Designing a minibinder against a Fusobacterium transposase

The target is an IS200/IS605 family transposase from Fusobacterium, and the sequence used may represent one domain of it.

Target sequence: MGRKRLKGKLINLKNNRHSYYNLKYNLILVTKDNRECINKEMEKKLDVIFKELVENKNGSILDFHSRANFIYLYFELPVNLNLADFLTNLKTVSSRLIRRDFKEYLKGFYENGGFWSENYCIFTERDKFKEYIEEFFSLV

Starting minibinder, 93 residues: MRLEATARIGDRTLTFTLTVSDDGIANLFISQPDGDAHFGFQFSLKDPSEETADEFKEAIEDGDLEKAVAALSPSSPSERRRLLRLLRRLRSR

Computed backbone of the complex, before any changes:
Amino acid sequence: MGRKRLKGKLINLKNNRHSYYNLKYNLILVTKDNRECINKEMEKKLDVIFKELVENKNGSILDFHSRANFIYLYFELPVNLNLADFLTNLKTVSSRLIRRDFKEYLKGFYENGGFWSENYCIFTERDKFKEYIEEFFSLV
Amino acid sequence: MRLEATARIGDRTLTFTLTVSDDGIANLFISQPDGDAHFGFQFSLKDPSEETADEFKEAIEDGDLEKAVAALSPSSPSERRRLLRLLRRLRSR
């Protein structure tokens, strides 16, 4: 009941190209309290951080943009990766490094640490990009 | 730990998935049946337990949003208020 399928899947995962078994994700992260604190230097640092975290998990960055109070990351990861653990690590590491590297700048925005909002949005279907983003921002 | 609950919030049926990472950070994923978007709410749990998951599921199924948030016991008052705000906004939509 699945040994043949599982065996075939395992062989394919070892021998197939990376992109054959990946899912593509759209991720929106918002700054804590919607503070408009993301500047161009911070965007450059975040770009490097996100690239390393995604590639360390055998994924790739497809697109990255920021505005003053949020980022959009379009990326792919292998289908068997625990998405919740990945997102937790991505938010935790990027927050820590940004707060370290921009400590003096961020004093004007935050007194008690933190960088990302608790709220975030993640989805795979690109066709509904505008609808999902509009709904998400209407709730936060 | 992982919990899934489906309940009617306002005019919508929503699926709530709670996961707790190795670091003790919780993610509450909220999704709709006809879309693939997950609205996430990430917070810290002080002492996660099976009772936490059971209490949350029961409260969500009963439609008691204050009890649902209390069951999750986010580490700070601000996390609790923001989560309750999110759930109330979902209900009013």
């Amino acid at each position: 009941m699945g040994r043949k399928r599982l065996k075939g899947k395992l062989i394919n995962l070892k021998n197939n190209r990376h992109s054959y078994y990946n899912l593509k994700y759209n991720l929106i992260l918002v700054t804590k309290d919607n503070r408009e604190c993301i500047n161009k230097e911070m965007e450059k640092k975040l770009d490097v951080i996100f690239k390393e975290l995604v590639e360390n998990k055998n994924g790739s960055i497809l697109d990255f943009h920021s505005r003053a109070n949020f980022i959009y990351l379009y990326f792919e990861l292998p289908v068997n990766l625990n998405l919740a653990d990945f997102l937790t690590n991505l938010k935790t590491v990027s927050s820590r490094l940004i707060r370290r590297d921009f400590k003096e700048y961020l004093k004007g925005f935050y007194e008690n640490g933190g960088f990302w909002s608790e709220n975030y949005c993640i989805f795979t279907e690109r066709d509904k990009f505008k609808e999902y983003i509009e709904e998400f921002f209407s709730l936060v | 730990m992982r919990l899934e609950a489906t309940a009617r919030i306002g005019d919508r049926t929503l699926t709530f998935t709670l996961t707790v990472s190795d670091d003790g950070i919780a993610n509450l994923f909220i999704s709709q049946p006809d879309g693939d978007a997950h609205f996430g709410f990430q917070f810290s749990l002080k002492d996660p337990s099976e009772e936490t998951a059971d209490e949350f599921k029961e409260a969500i199924e009963d439609g008691d949003l204050e009890k649902a948030v209390a069951a999750l016991s986010p580490s700070s008052p601000s996390e609790r208020r923001r989560l309750l705000r999110l759930l109330r906004r979902l209900r009013s939509r």

The site centers on an exposed target strand, Asn119 to Phe123, with the acidic Glu118 and Glu125 in the loops at its ends. It is flanked by a helical stretch bearing Ala84, Thr88 and Lys91 and another bearing Tyr132, Glu135, Phe136 and Leu139. The starting binder lays its strand 4 along the target strand through backbone hydrogen bonds.

All structures and outcomes here come from computational predictions of the interface, not from measurement. Each mutant is made from the running best, initially the starting design, and compared with it. Substitutions are always in the binder and carry forward only when the mutant becomes the running best.

1. Q: Gly40 in strand 4 makes a backbone hydrogen bond with target Tyr120, and Leu86 in helix 3 rests against target Leu139. What follows from Gly40→Ala with Leu86→Asn?

A: The mutant is a far poorer predicted binder, with no reliable placement on the target. An added methyl may crowd the paired strands, and a polar amide may suit the target leucine badly, but their effects cannot be separated.

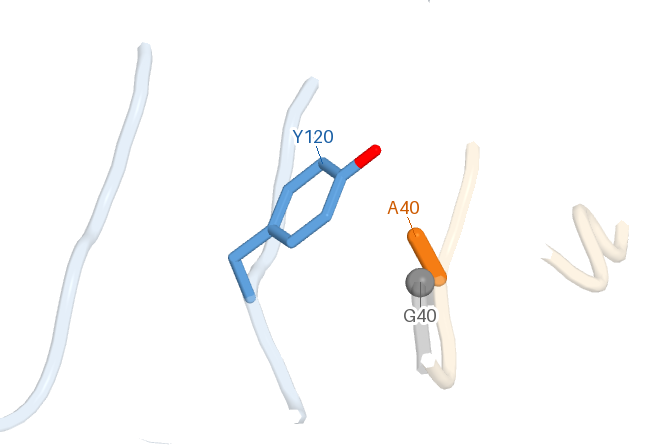
Gly40→Ala beside target Tyr120, with the old side chain in gray, the new one in orange and the target in blue. Here and below, any dashes link polar atoms that lie close in one sampled model; some don't hold up in repeat predictions, and the text doesn't count them.

2. Q: Phe29 in strand 3 lies against target Ala84, Leu87 and Tyr120. How does Phe29→Met fare?

A: It is favored by the calculation and becomes the running best. Methionine still meets target Ala84 and Tyr120 but gives up Leu87. A flexible hydrophobic chain may fit between helix and strand more easily than a rigid ring, although the contacts alone do not explain the gain.

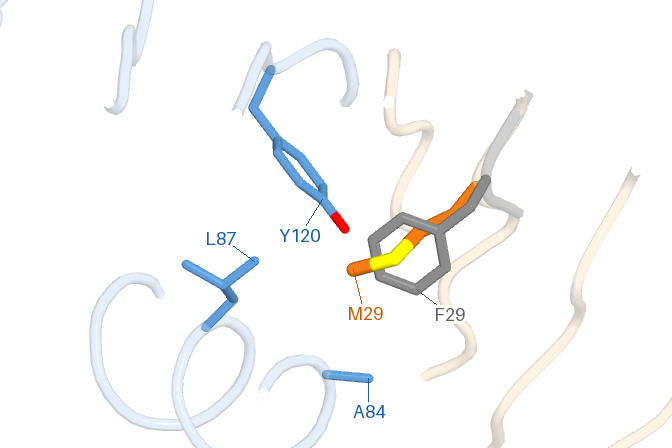
Phe29→Met with target Ala84, Leu87 and Tyr120.

3. Q: Asp36, in a loop, hydrogen-bonds to the target's Thr124 side chain and the backbone of Thr124 and Glu125. Phe39 in strand 4 contacts target Cys121, Glu135, Phe136 and Leu139. What do Asp36→Tyr and Phe39→Met do together?

A: The predicted effect is negative. Tyr36 has a backbone bond to target Thr124 in place of aspartate's network. Met39 retains only target Phe136 and Leu139, and binder Leu86 loses touch with Leu139. Removing the carboxylate, a good partner for backbone amides, is a plausible cause.

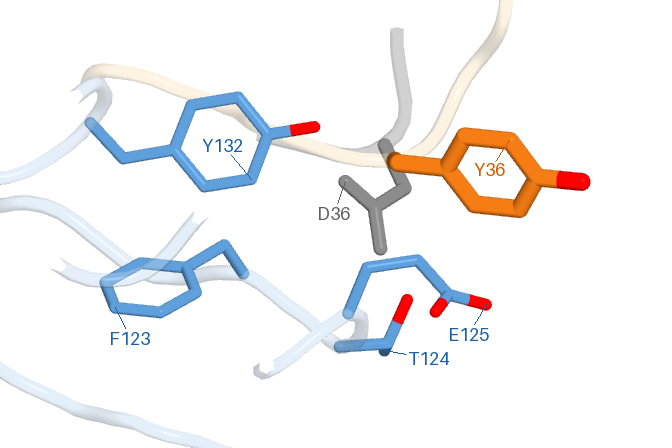
Asp36→Tyr with target Phe123, Thr124, Glu125 and Tyr132.

4. Q: In the same loop, Asp34 only grazes target Lys128, while Asp36 bonds to target Thr124 and Glu125. What is the effect of Asp34→Ile with Asp36→Val?

A: The calculation strongly disfavors the pair. Ile34 finds no lasting partner, and Val36 touches target Thr124 without hydrogen bonding. This again suggests that the target loop needs a hydrogen-bond acceptor, though position 34 may contribute.

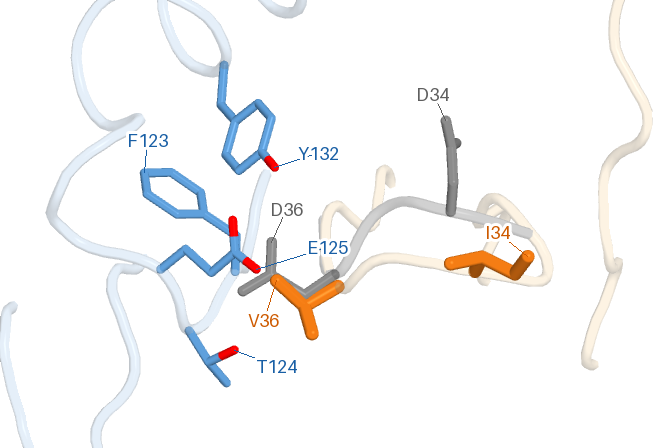
Asp36→Val and Asp34→Ile with target Phe123, Thr124, Glu125 and Tyr132.

5. Q: The loop residue Ala37 touches target Tyr132. Arg93, at the binder's end, hydrogen-bonds to target Ser138 and leans on Leu139. How do Ala37→Arg and Arg93→Ile compare?

A: The predicted effect is neutral, so the running best stands. Arg37 keeps target Tyr132 and adds a salt bridge to Glu135, while Ile93 meets target Glu135 and Leu139. These gains may be offset elsewhere, since binder Asn27 loses its bond to target Thr88 and binder Met29 leaves target Ala84.

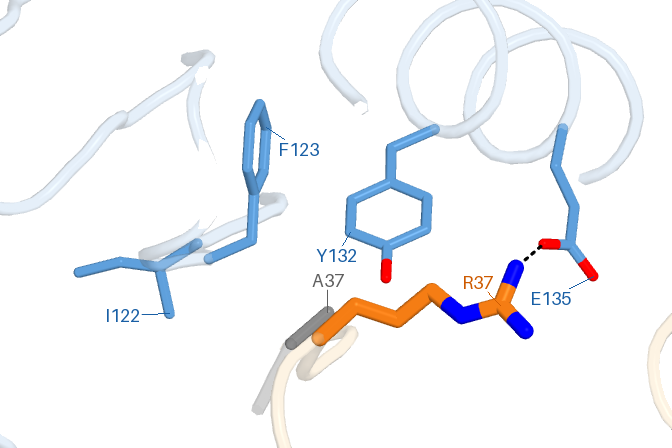
Ala37→Arg, with the old binder overlaid on the new pose, near target Ile122, Phe123, Tyr132 and Glu135.

6. Q: Gln42 in strand 4 hydrogen-bonds to target Lys91 and pairs its backbone with target Glu118. Leu86 contacts target Leu139. What comes of Gln42→Ala with Leu86→Ile?

A: This is a much poorer predicted binder, for which no dependable complex emerges. Alanine cannot supply glutamine's side-chain bond, and isoleucine branches close to the backbone, which may fit the helix less well. Either could be responsible.

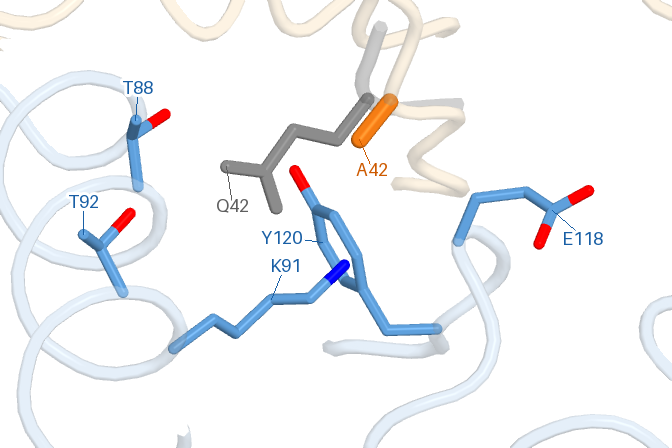
Gln42→Ala with target Thr88, Lys91, Glu118 and Tyr120.

7. Q: Phe39 sits among target Cys121, Glu135, Phe136 and Leu139, and Arg93 engages target Ser138 and Leu139. What happens with Phe39→Leu and Arg93→Lys?

A: Predicted binding is about the same, and neither is kept. Lys93 preserves arginine's contacts, whereas Leu39 reaches only target Phe136. Binder Asp36 gains a backbone bond to target Thr124, and binder Leu86 parts from target Leu139. An aromatic ring at 39 seems dispensable, at least in this combination.

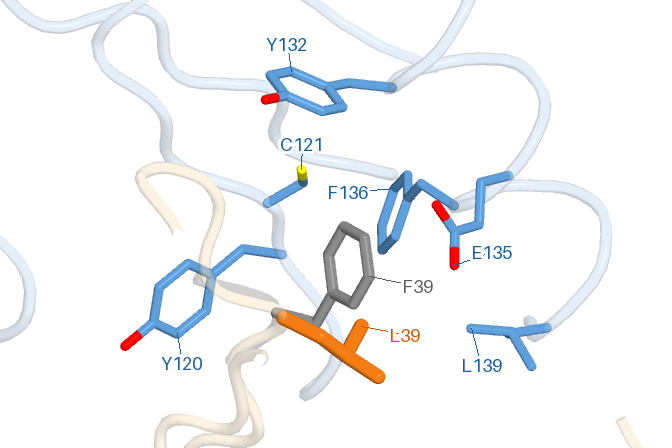
Phe39→Leu with target Cys121, Glu135, Phe136 and Leu139.

8. Q: Phe41 in strand 4 covers target Glu118 and Asn119, and Arg82 in helix 3 forms a salt bridge with that glutamate. What results from Phe41→Ile with Arg82→Glu?

A: The mutant is disfavored by the calculation. Ile41 contacts only target Glu118, and Glu82 trades the salt bridge for a hydrogen bond to target Asn119. Both the reduced coverage and the new negative charge near an acidic loop could matter.

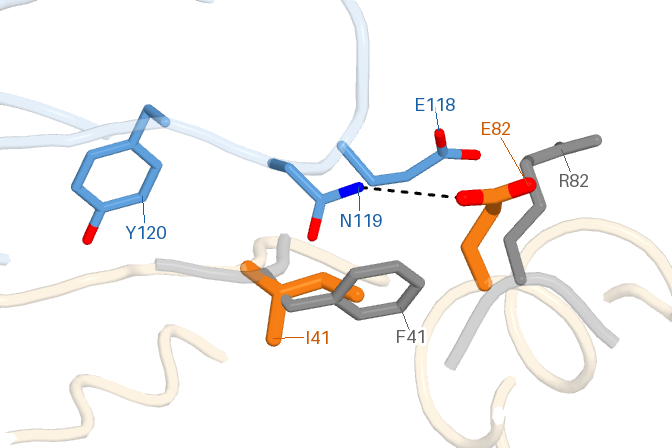
Phe41→Ile and Arg82→Glu with target Glu118, Asn119 and Tyr120.

9. Q: With Phe41 again lying over target Glu118 and Asn119, what does Phe41→Pro do?

A: The predicted effect is strongly negative, and the binder's position becomes uncertain. Proline lacks a backbone amide hydrogen and restricts backbone angles, so it probably distorts the pairing strand as well as removing the aromatic surface.

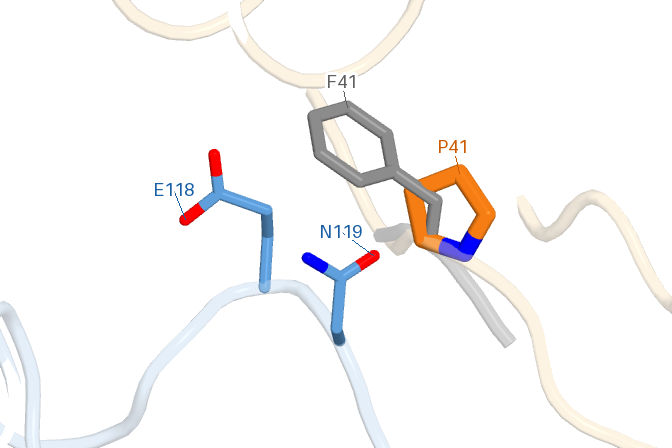
Phe41→Pro with target Glu118 and Asn119.

10. Q: Gln42 bonds to target Lys91 and, through its backbone, to target Glu118. How does Gln42→Arg fare?

A: It gives a far poorer predicted binder, without a trustworthy bound arrangement. A longer, positive side chain may crowd or repel target Lys91. Because the substitution is made alone, it shows that position 42 is itself sensitive.

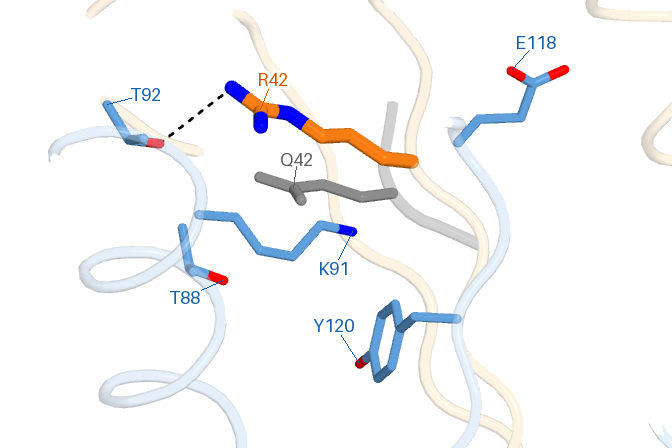
Gln42→Arg with target Thr88, Lys91, Thr92 and Glu118.

11. Q: Leu86 makes a hydrophobic contact from helix 3 to target Leu139. What is the effect of Leu86→Ser?

A: The calculation heavily disfavors it. Serine merely brushes target Asn119 and Leu139, and a new contact between binder Gln42 and target Thr88 does not compensate. Leucine likely fills a nonpolar space, and may also brace the helix against the binder's own sheet.

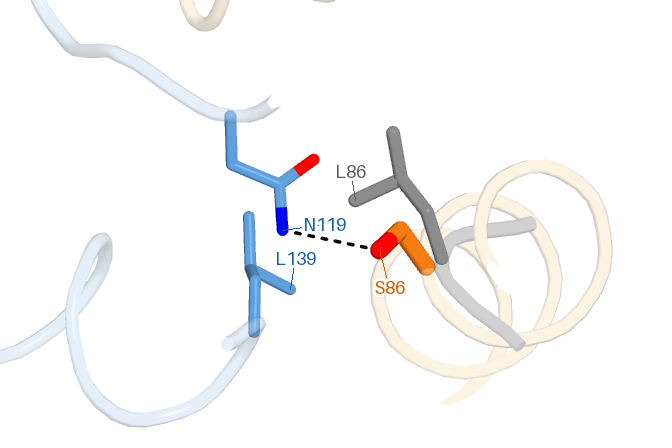
Leu86→Ser with target Asn119 and Leu139.

12. Q: Thr19 in strand 2 touches target Ala84, and Phe41 spans target Glu118 and Asn119. What follows from Thr19→Val with Phe41→Met?

A: There is a large negative effect on predicted binding. Val19 still touches target Ala84, but Met41 keeps only target Glu118. Binder Met29 loses target Tyr120, while binder Asn27 gains target Ala84. The missing phenyl ring is a reasonable suspect, though valine cannot be cleared.

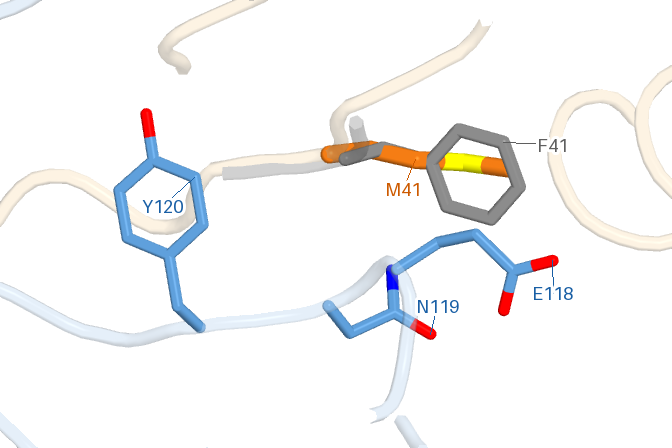
Phe41→Met with target Glu118, Asn119 and Tyr120.

13. Q: Ser21 in strand 2 has a glancing contact with target Asp85, and Ala37 meets target Tyr132. What do Ser21→Asn and Ala37→Ile do?

A: The mutant is a better predicted binder, and both substitutions join Met29 in the running best. Ile37 reaches target Cys121 and Phe123 as well as Tyr132, whereas Asn21 only skims target Thr88. That threonine gains contact with binder Gln42 and loses its bond to binder Asn27, and binder Met29 leaves target Tyr120. Filling a hydrophobic patch from position 37 is the likeliest explanation, but neither substitution is tested alone.

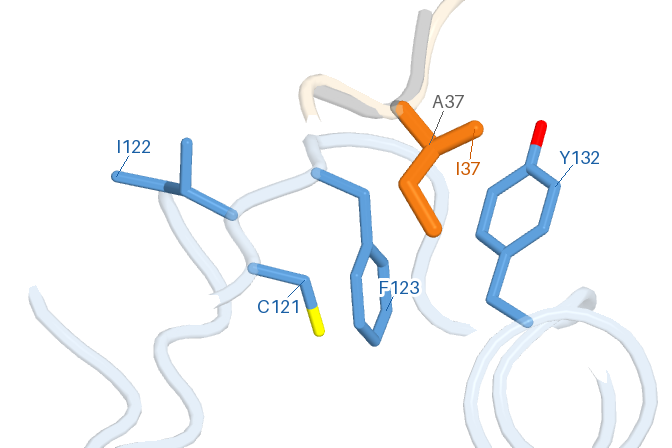
Ala37→Ile with target Cys121, Ile122, Phe123 and Tyr132.

14. Q: In strand 4, His38 pairs its backbone with target Ile122, and Phe39 now contacts target Glu135, Phe136 and Leu139. How do His38→Leu and Phe39→Tyr compare?

A: They make a poorer predicted binder. Leu38 keeps the backbone bond and also nestles against target Ile122. Tyr39 hydrogen-bonds to target Glu135 while retaining Phe136 and Leu139. These contacts do not explain the decline, though partly burying a hydroxyl might cost more than its bond returns.

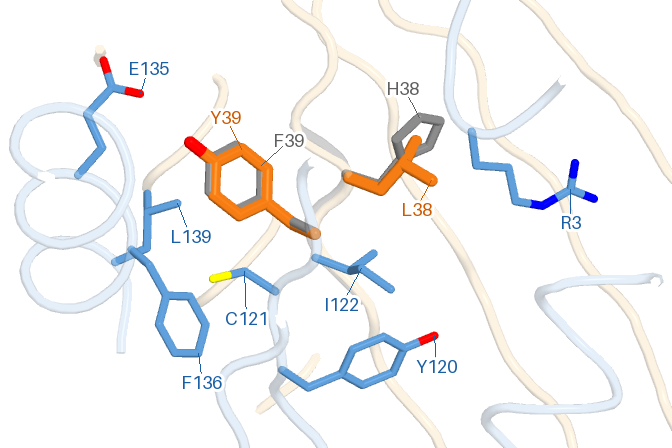
Phe39→Tyr and His38→Leu with target Ile122, Glu135, Phe136 and Leu139.

15. Q: Ile37 lies against target Cys121, Phe123 and Tyr132, and Glu79 in helix 3 sits close to the like-charged target Glu118. What comes of Ile37→Trp with Glu79→Gln?

A: The pair is strongly disfavored by the calculation, even though Gln79 replaces the charge conflict with a hydrogen bond. Trp37 touches only target Tyr132, and binder Asp36 loses contact with target Phe123 and its bond to the Thr124 backbone. The bulky indole may fit the patch poorly and displace the binder's loop.

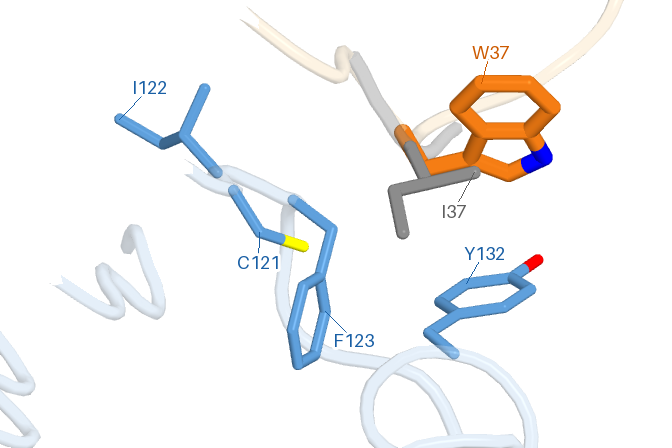
Ile37→Trp with target Cys121, Ile122, Phe123 and Tyr132.

16. Q: Neither Asp11 in a loop nor Ser78 in helix 3 consistently touches the target. What happens with Asp11→Glu and Ser78→Arg?

A: Predicted binding is essentially unchanged, and the running best stays. Glu11 remains unengaged, while Arg78 reaches target Lys32 and forms salt bridges with target Asp33 and Glu118. Such bridges at an interface rim may add little, because water already solvates the charges well.

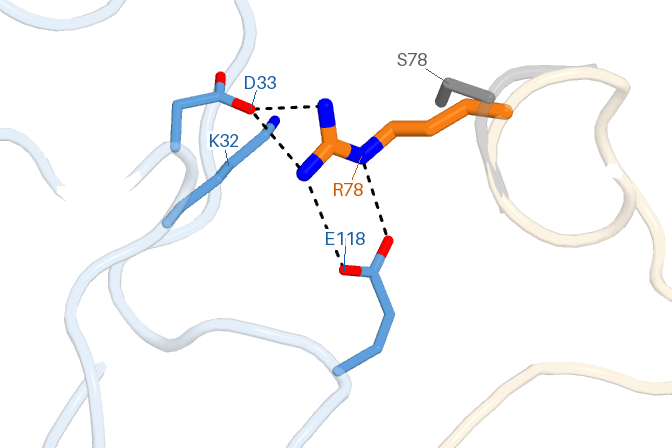
Ser78→Arg with target Lys32, Asp33 and Glu118.

17. Q: Phe41 rests on target Glu118 and Asn119, while Arg85 in helix 3 has no regular target partner. What results from Phe41→His with Arg85→Ile?

A: The predicted effect is negative. His41 keeps target Glu118 and hydrogen-bonds to Asn119, Ile85 stays out of the interface, and contacts around target Thr88 and Tyr120 rearrange. A smaller polar ring probably replaces phenylalanine imperfectly, although Ile85 could affect the binder's helix.

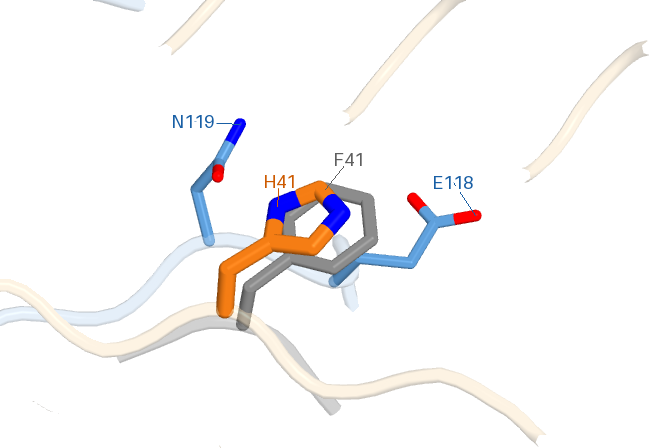
Phe41→His with target Glu118 and Asn119.

18. Q: Met29 in strand 3 now touches only target Ala84. What does the reversal Met29→Phe do in this setting?

A: The calculation disfavors it, so methionine stays. The ring regains target Leu87 and Tyr120, but binder Asn27 no longer lies against that tyrosine, and contacts with target Thr88 shift. As with mutant 2, methionine's flexibility may suit its neighbors better, even though phenylalanine touches more of the target.

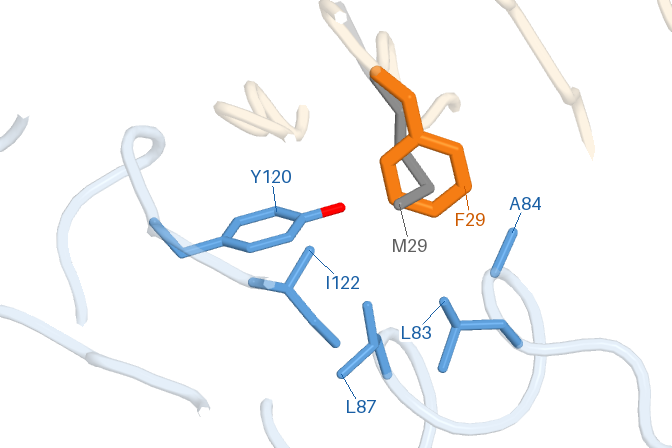
Met29→Phe with target Leu83, Ala84, Leu87 and Tyr120.

The best design overall is mutant 13, carrying Ser21→Asn, Phe29→Met and Ala37→Ile. It is a better predicted binder than the starting design, and its interface is modelled with confidence.

Final sequence: MRLEATARIGDRTLTFTLTVNDDGIANLMISQPDGDIHFGFQFSLKDPSEETADEFKEAIEDGDLEKAVAALSPSSPSERRRLLRLLRRLRSR

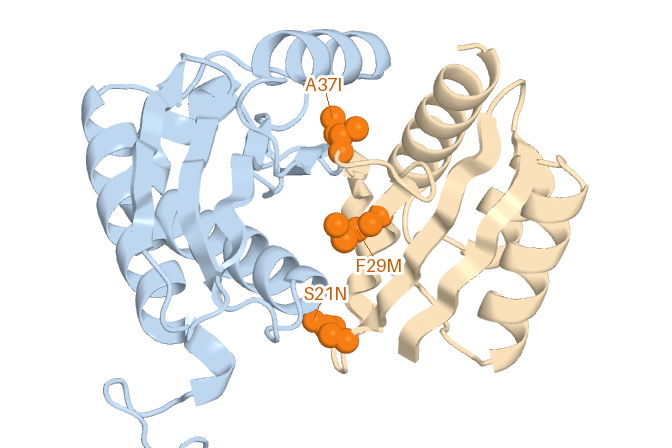
The final complex, with the target in pale blue, the binder in pale orange and the side chains that differ from the start as orange spheres.

Against this target, the predictions favor an intact strand whose positions 38, 40 and 42 pair with the backbone of target Ile122, Tyr120 and Glu118. Along it they favor phenylalanine at 41, over target Glu118 and Asn119, and neutral, polar glutamine at 42, beside target Lys91. Glycine is the cautious choice at 40.

Around that strand, they favor hydrophobic side chains of suitable shape: flexible methionine at 29 by target Ala84, isoleucine at 37 against target Cys121, Phe123 and Tyr132, phenylalanine or perhaps leucine at 39 by target Phe136, and leucine at 86 near target Leu139. Aspartate at 36 supplies hydrogen bonds to target Thr124 and Glu125. The preferences at 36, 37, 39 and 40 rest on paired substitutions and are less certain.

The predictions argue most directly against proline at 41, arginine at 42 and serine at 86. More tentatively, they argue against tryptophan at 37, removing the carboxylate at 36, and reversing the charge of binder Arg82 opposite target Glu118. Extra contacts or salt bridges do not by themselves make a better predicted binder.